Interviewer: How does a binder cover a greasy patch ringed with acidic side chains? That is the problem posed by this site on a response regulator receiver protein from Ktedonobacteraceae.

The target is: MTLQGRAHVPTSSSPILIVDDEVAIAETLAEFITELGYTPVLAYNGQEALALAIERWPLLVITDYMMPVLNGVDFVKALQEEAADRGQALPPIIMLSAVSAARAIKGIHVEAILAKPFDLDELEDLIQRLLK

The starting minibinder, 64 residues long, is: SARMESIKRIFKMKQLEEEVRHGKPGAAENLFNYLMKVIRDSGKELSQAEIELIAYLKKFLAQQ

Here is the predicted structure of the unmutated complex.
Amino acid sequence: MTLQGRAHVPTSSSPILIVDDEVAIAETLAEFITELGYTPVLAYNGQEALALAIERWPLLVITDYMMPVLNGVDFVKALQEEAADRGQALPPIIMLSAVSAARAIKGIHVEAILAKPFDLDELEDLIQRLLK
Amino acid sequence: SARMESIKRIFKMKQLEEEVRHGKPGAAENLFNYLMKVIRDSGKELSQAEIELIAYLKKFLAQQ
């Protein structure tokens, strides 16, 4: 069977979805993403993030681990289900965590975890590797 | 670029401020040390918010 099993890869004009309940952090990340030449979209919790991703499938997701309403793990699980329903590849996901969160990543796939506090140089290098 | 370097500095500061708000041990000292490093390295004026934060951190750390 020739499924269209490989989802359409989002273009560089597709948004990078930034999910963080700390407004100042999210806004500064958005400025950074803009400076790199990408289009940021901000969400301040996992429920909002899921709605925005469904509306415009992101090129990359950068999400905090600890969030109110729908935490980062639950958000990623829901996004994985949505990707499967659409027949699309899950966008690469970078998770931001104040702790080494390996135990907390049951049932999800993330491309990387950045321990807070991190330098934007680290994030820049990671984005380049994932989106090349 | 100067803009990208400014964004990186602001982001580092915001993360350290978050650690202070969350009560992480040593966070106030870490933020103060970072601000002193920025002053040393830049030689430029701090924003009013940065000046006020330094004054607060000096007072807080002196009471430890």

Designer: The binder lays its first helix across that patch. All the structures and binding changes here are computed predictions, with no measurement to confirm them.

Interviewer: Binder Glu18 forms a salt bridge with target Lys116 but sits near the like charges of Glu22 and Asp64. After Glu18→His, how does the mutant compare with the parent sequence, our best so far?

Designer: It is predicted to bind comparably, so the parent stays. His18 rests against target Glu22. Losing the repulsion may offset losing the bridge.

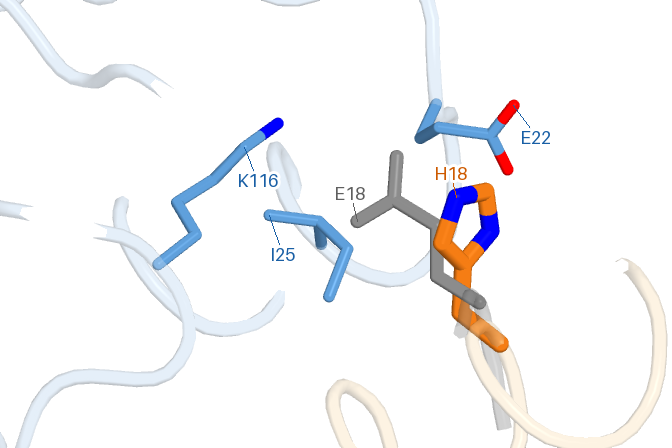
Glu18→His, with the old side chain gray, the new one orange, and target Glu22, Ile25 and Lys116 blue. In every panel, a dashed line is a polar contact in that particular model; the text goes by what most predictions agree on, which may be fewer bonds.

Interviewer: Binder Arg3 pairs with target Glu35, while binder Lys24, in a loop, has no lasting contact. Could Arg3→Lys with Lys24→His tighten the hold?

Designer: No, the modelled hold stays similar. Lysine preserves the salt bridge, apparently standing in for arginine, and His24 finds no partner.

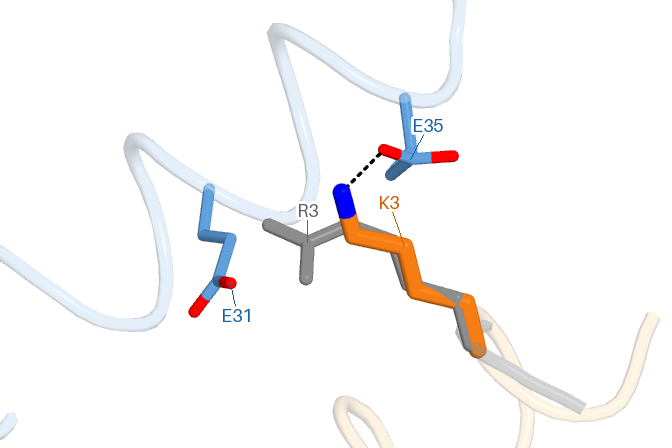
Arg3→Lys beside target Glu31 and Glu35.

Interviewer: Arg3→Leu changes that same bridging residue, and Ile10→Thr changes one that grazes target Thr28. Keep or toss?

Designer: Either, as predicted binding is about the same; the parent stays. Leu3 lies against target Glu35 and Thr10 against Thr28, while binder Met4 slips off target Leu36. The bridge at position 3 seems dispensable.

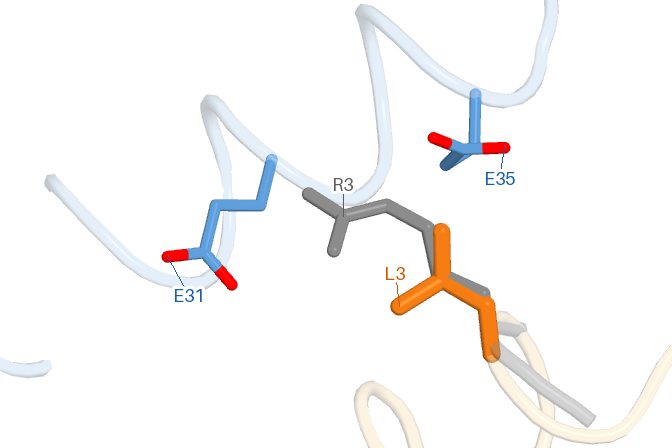
Arg3→Leu near target Glu31 and Glu35.

Interviewer: Binder Arg21 bridges to target Glu22, which binder Glu18 also touches. How does Glu18→His with Arg21→Lys compare?

Designer: Binding is expected to be comparable. His18 hydrogen-bonds to target Glu22 and Lys21 makes no stable contact, so one polar interaction may replace another.

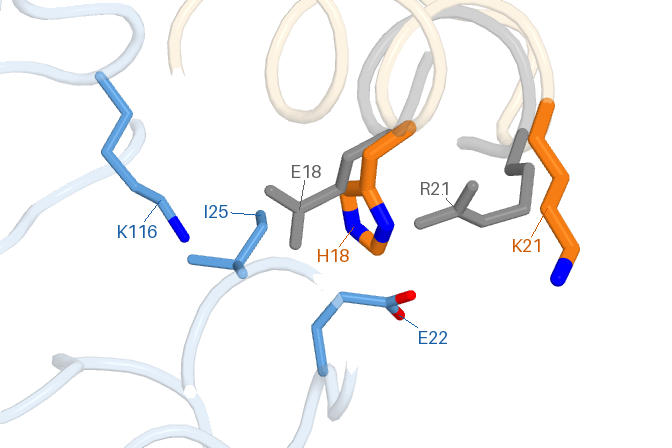
Glu18→His and Arg21→Lys with target Glu22, Ile25 and Lys116.

Interviewer: Binder Lys12 pairs with target Asp119, and binder Glu18 still lies by target Glu22 and Lys116. Could Lys12→Met with Glu18→Ser give a tighter hold?

Designer: Yes, the predicted hold is tighter, and this becomes the parent sequence. Met12 packs against target Asp119, and Ser18 hydrogen-bonds to Glu22. A small neutral donor plausibly suits that acidic corner. But histidine also removes the charge without a gain, and neither edit appears alone, so they share the credit.

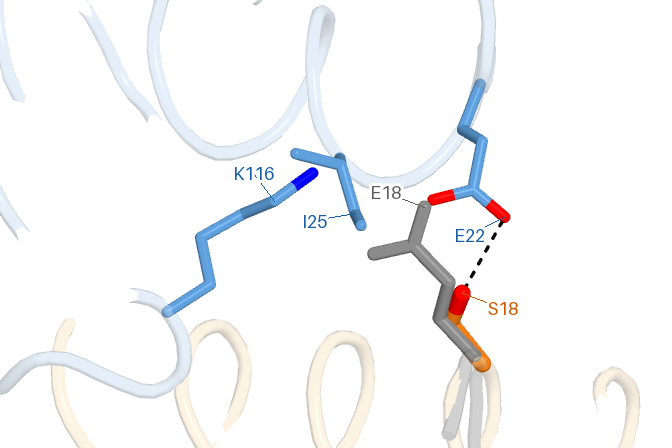
Glu18→Ser with target Glu22, Ile25 and Lys116.

Interviewer: Ser42, in the binder's second helix, has no regular target contact. Keep or toss Ser42→His?

Designer: Either; computed binding is essentially unchanged, probably because histidine also stays clear of the target. Serine remains.

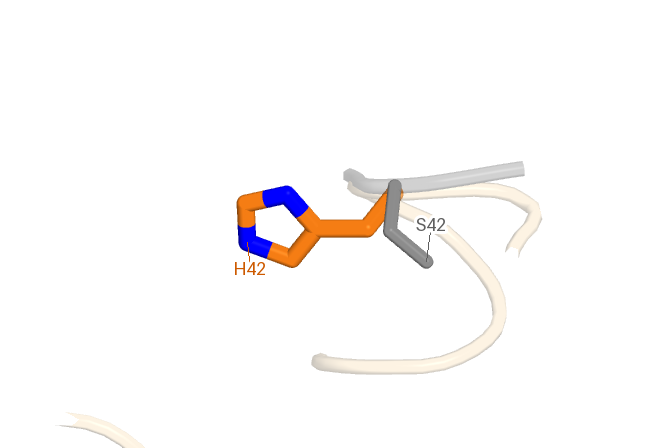
Ser42→His, with no target residue close enough to draw.

Interviewer: Binder Lys8 lies on target Leu120 and bridges to Asp121 and Glu124. Binder Gln15 touches target Pro117 and hydrogen-bonds to the Phe118 backbone. How does Lys8→Asn with Gln15→Leu compare?

Designer: It is predicted to bind worse. Asn8 bonds to the target's Leu120 backbone, and Leu15 covers Lys116 through Phe118. Binder Lys24 reaches the target's Lys116 backbone, while binder Phe11 loses target Ile25. The new contacts probably cannot repay the lost bridges and glutamine's hydrogen bond.

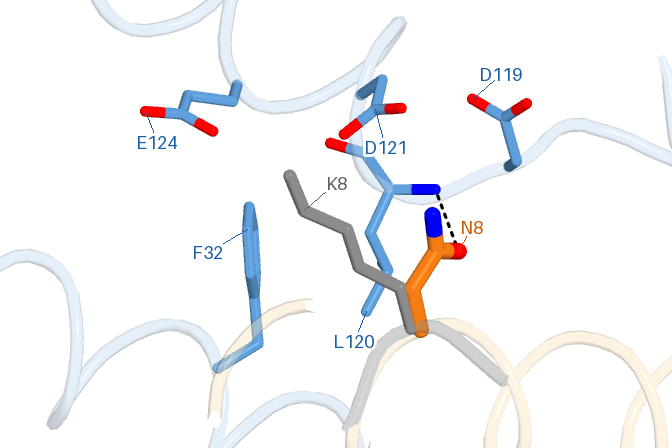
Lys8→Asn among target Phe32, Leu120, Asp121 and Glu124.

Interviewer: Could Lys8→Tyr with Gln15→Tyr, replacing the same bridging and backbone-bonding residues, strengthen the hold?

Designer: No, the modelled hold is far looser. Tyr8 bonds to the target backbone from Phe118 to Leu120, and Tyr15 to Asp64 and Lys116. Neighbouring contacts shift, with binder Phe11 losing target Leu120 and binder Met12 moving from target Asp119 to Pro117. The bulky rings may unseat the helix despite their new bonds.

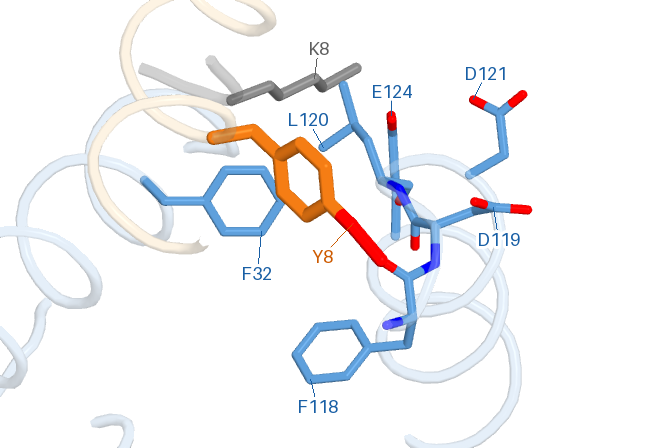
Lys8→Tyr with target Phe118, Asp119, Leu120, Asp121 and Glu124.

Interviewer: Leu35, in the binder's second helix, has no steady partner on the target. Keep or toss Leu35→Ile?

Designer: Either, by prediction, and leucine stays. Isoleucine is chemically similar and likewise off the interface, which probably explains the tie.

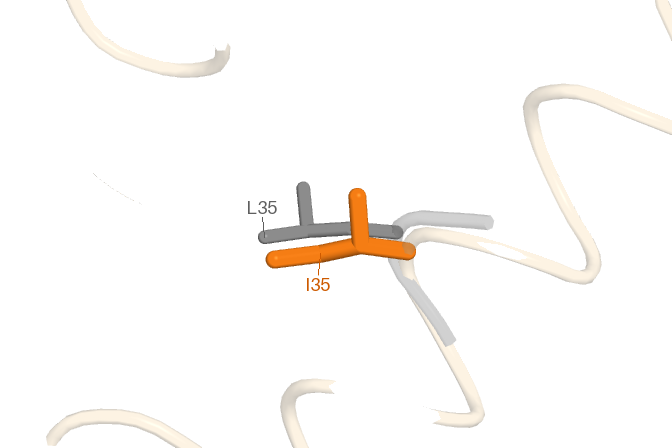
Leu35→Ile, with no target residue within drawing range.

Interviewer: Binder Gln15 and Leu16 both touch target Pro117, and the glutamine has its backbone bond. How does Gln15→Met with Leu16→Phe compare?

Designer: Predicted binding is worse. Met15 lies along target Lys116 through Phe118 and Phe16 meets Pro117, while binder Phe11 loses target Ile25. Methionine cannot replace the amide's hydrogen bond, a likely cost, though Phe16 may contribute.

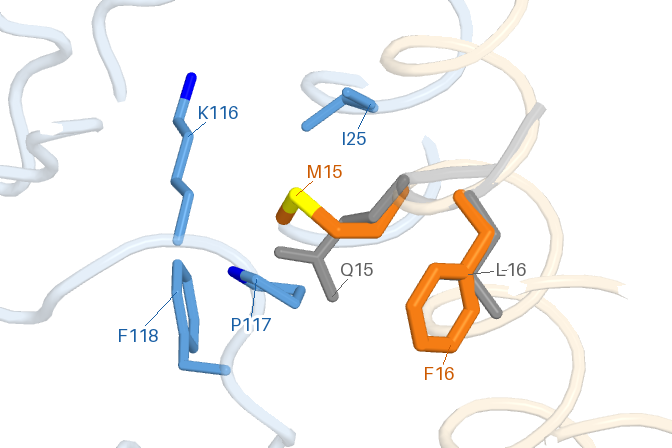
Gln15→Met and Leu16→Phe with target Ile25, Lys116, Pro117 and Phe118.

Interviewer: Ser1 is free at the binder's tip, and its Lys8 bridges to target Asp121 and Glu124. Could Ser1→Val with Lys8→His tighten the hold?

Designer: No, a looser hold is expected. Val1 stays free. His8 touches target Phe32 and Leu120 and hydrogen-bonds to Asp121, but the bridges vanish, and binder Met4 loses target Leu36. Shorter, mostly neutral histidine probably serves those acids less well.

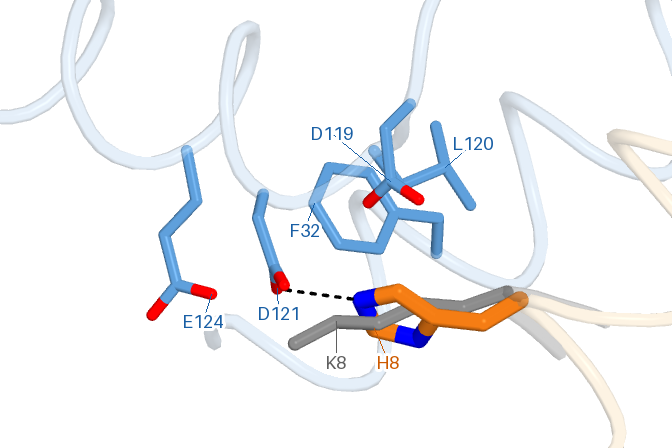
Lys8→His among target Phe32, Leu120, Asp121 and Glu124.

Interviewer: Binder Glu19 touches target Pro117, as does the backbone-bonding Gln15. Keep or toss Gln15→Phe with Glu19→Trp?

Designer: Toss; computed binding worsens greatly. Phe15 contacts target Ile25 and Lys116 through Phe118, without the hydrogen bond, and Trp19 finds no stable partner. Binder Leu16 leaves target Pro117, though binder His22 gains a bond to target Glu22. Bulk again seems a poor substitute for glutamine's bond.

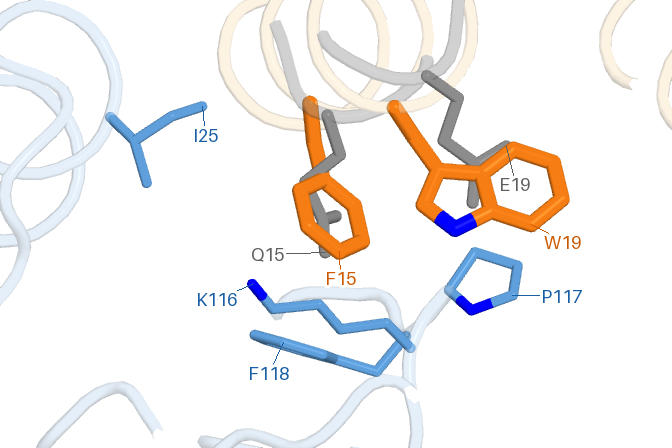
Gln15→Phe and Glu19→Trp with target Ile25, Lys116, Pro117 and Phe118.

Interviewer: Binder Met4 rests on target Phe32, Glu35 and Leu36. Binder Phe11 nestles among target Ile25, Thr28, Leu29, Phe118 and Leu120. How does Met4→Lys with Phe11→Ser compare?

Designer: It is predicted to bind far worse. Its placement on the target is too uncertain to describe contacts. Polar replacements presumably leave the greasy patch poorly covered, but I cannot divide the blame.

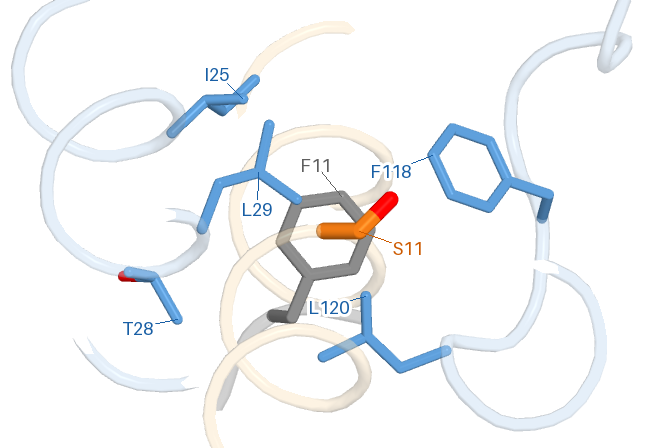
Phe11→Ser, with the mutant laid onto the earlier design's pose, beside target Ile25, Thr28, Leu29, Phe118 and Leu120.

Interviewer: Lys58, in the binder's third helix, makes no sustained target contact. Could Lys58→Phe give a tighter hold?

Designer: Yes, a far tighter one in the prediction, and this becomes the parent sequence. Phe58 also stays off the target. Binder Lys14 gains a hydrogen bond to target Thr28, and binder Arg21 loses its bridge to target Glu22. Those contacts don't explain so large a gain; better packing within the binder is only a guess.

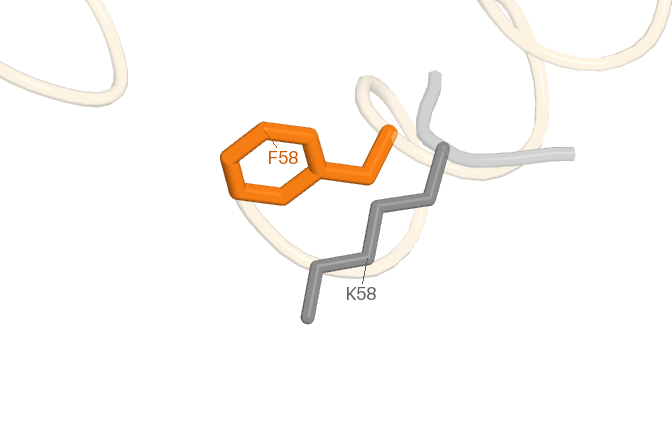
Lys58→Phe, with the old binder laid onto the new pose and no target residue close enough to draw.

Interviewer: Binder Arg3 bridges to target Glu35, and binder Met4 covers target Phe32, Glu35 and Leu36. Keep or toss Arg3→Lys with Met4→Val?

Designer: Either; modelled binding is similar, so the parent stands. The bridge survives, and Val4 keeps target Phe32 and Glu35 without reaching Leu36. A smaller hydrophobic residue seems sufficient.

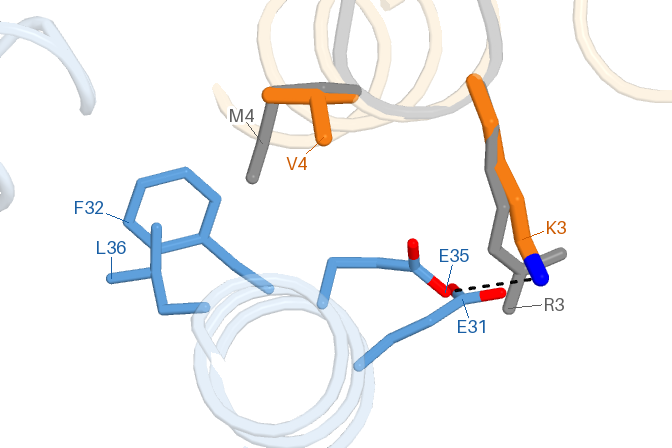
Met4→Val and Arg3→Lys with target Glu31, Phe32, Glu35 and Leu36.

Interviewer: Binder Ile10 skims target Thr28, and binder Phe11 fills the greasy patch. How does Ile10→Leu with Phe11→Met compare?

Designer: Comparably, by prediction, so neither is carried forward. Leu10 has no steady contact, while Met11 retains target Ile25, Thr28, Leu29 and Leu120 but misses Phe118. Hydrophobic bulk appears to matter more than the ring.

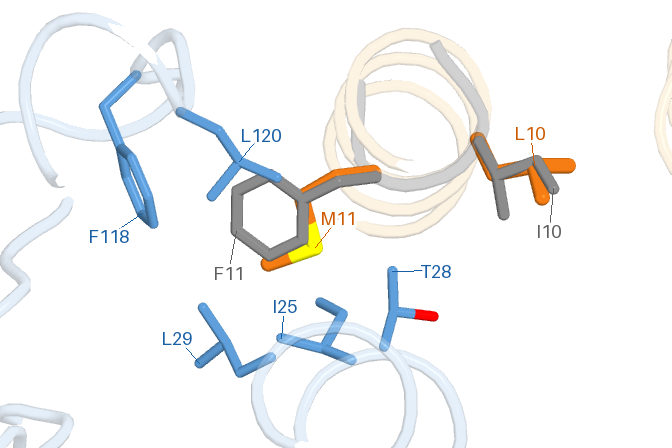
Phe11→Met and Ile10→Leu with target Ile25, Thr28, Leu29, Phe118 and Leu120.

Interviewer: Lys37 and Ala55, in the binder's second and third helices, lack stable target contacts. Keep or toss Lys37→Glu with Ala55→Pro?

Designer: Either; expected binding is about the same, and the parent stays. Neither replacement engages the target. Proline can disrupt a helix, but no binding penalty shows here.

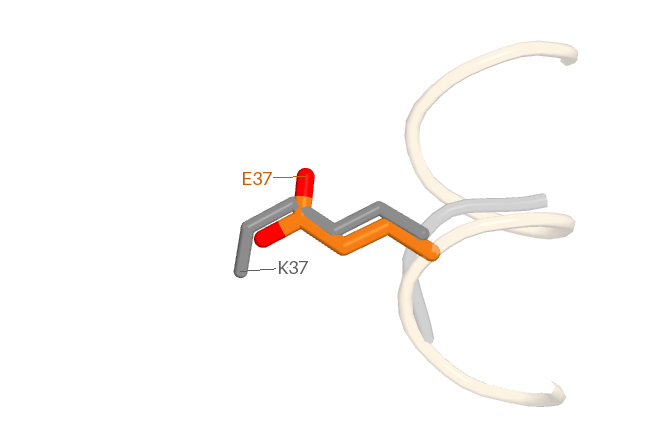
Lys37→Glu, with no target residue near enough to show.

Interviewer: Binder Lys14 leans on target Ala24 and hydrogen-bonds to Thr28. Could Lys14→Asn tighten the hold?

Designer: No, the predicted hold is far looser. Asn14 keeps both contacts and adds a bond to the target's Ala24 backbone. Binder Arg3 and Arg21 even gain bridges to target Glu31 and Glu22, respectively, although binder Phe11 loses target Ile25. The shorter, uncharged side chain may shift the helix, but the contacts don't account for the size of the loss.

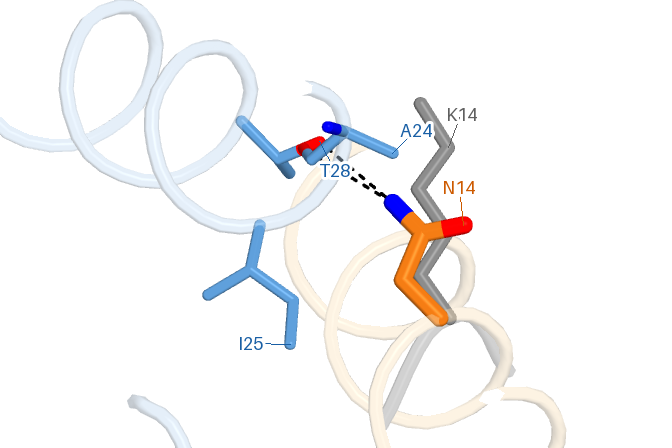
Lys14→Asn beside target Ala24, Ile25 and Thr28.

Interviewer: Which design ranks best overall?

Designer: The one carrying Lys12→Met, Glu18→Ser and Lys58→Phe. It is predicted to bind far better than the start, with a confidently modelled interface.

Its sequence is: SARMESIKRIFMMKQLESEVRHGKPGAAENLFNYLMKVIRDSGKELSQAEIELIAYLFKFLAQQ

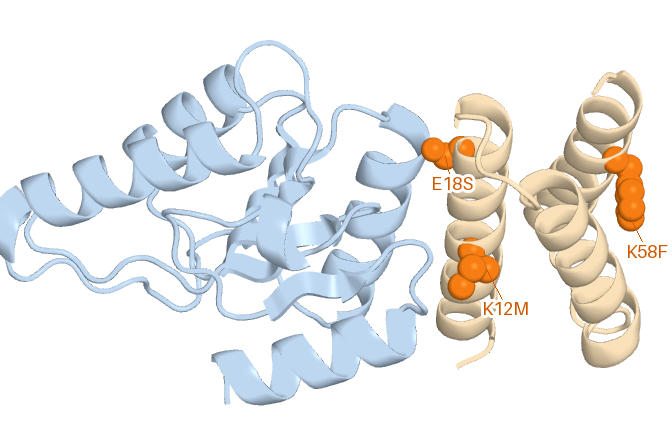
The whole final complex, with the target pale blue, the binder pale orange, and binder Met12, Ser18 and Phe58 as orange spheres.

Interviewer: So what does this target want from a binder?

Designer: The predictions favor a helix with a hydrophobic stripe: binder Met4 and Ile7 over target Phe32, and binder Phe11 among target Ile25, Leu29 and Leu120. Valine at 4 or methionine at 11 is tolerated, but making both positions polar is strongly disfavored.

Around that stripe, they favor binder Lys8 for target Asp121 and Glu124, binder Lys14 by target Ala24 and Thr28, and binder Gln15 for the target's Phe118 backbone. The evidence for positions 8 and 15 comes only from paired edits. They also favor the binder's Met12 and Ser18 together, and Phe58 away from the interface, while its salt bridges from positions 3 and 21 look optional. They argue against asparagine at 14, and against trading the charge at 8 or the amide at 15 for more packing, especially with large aromatic rings.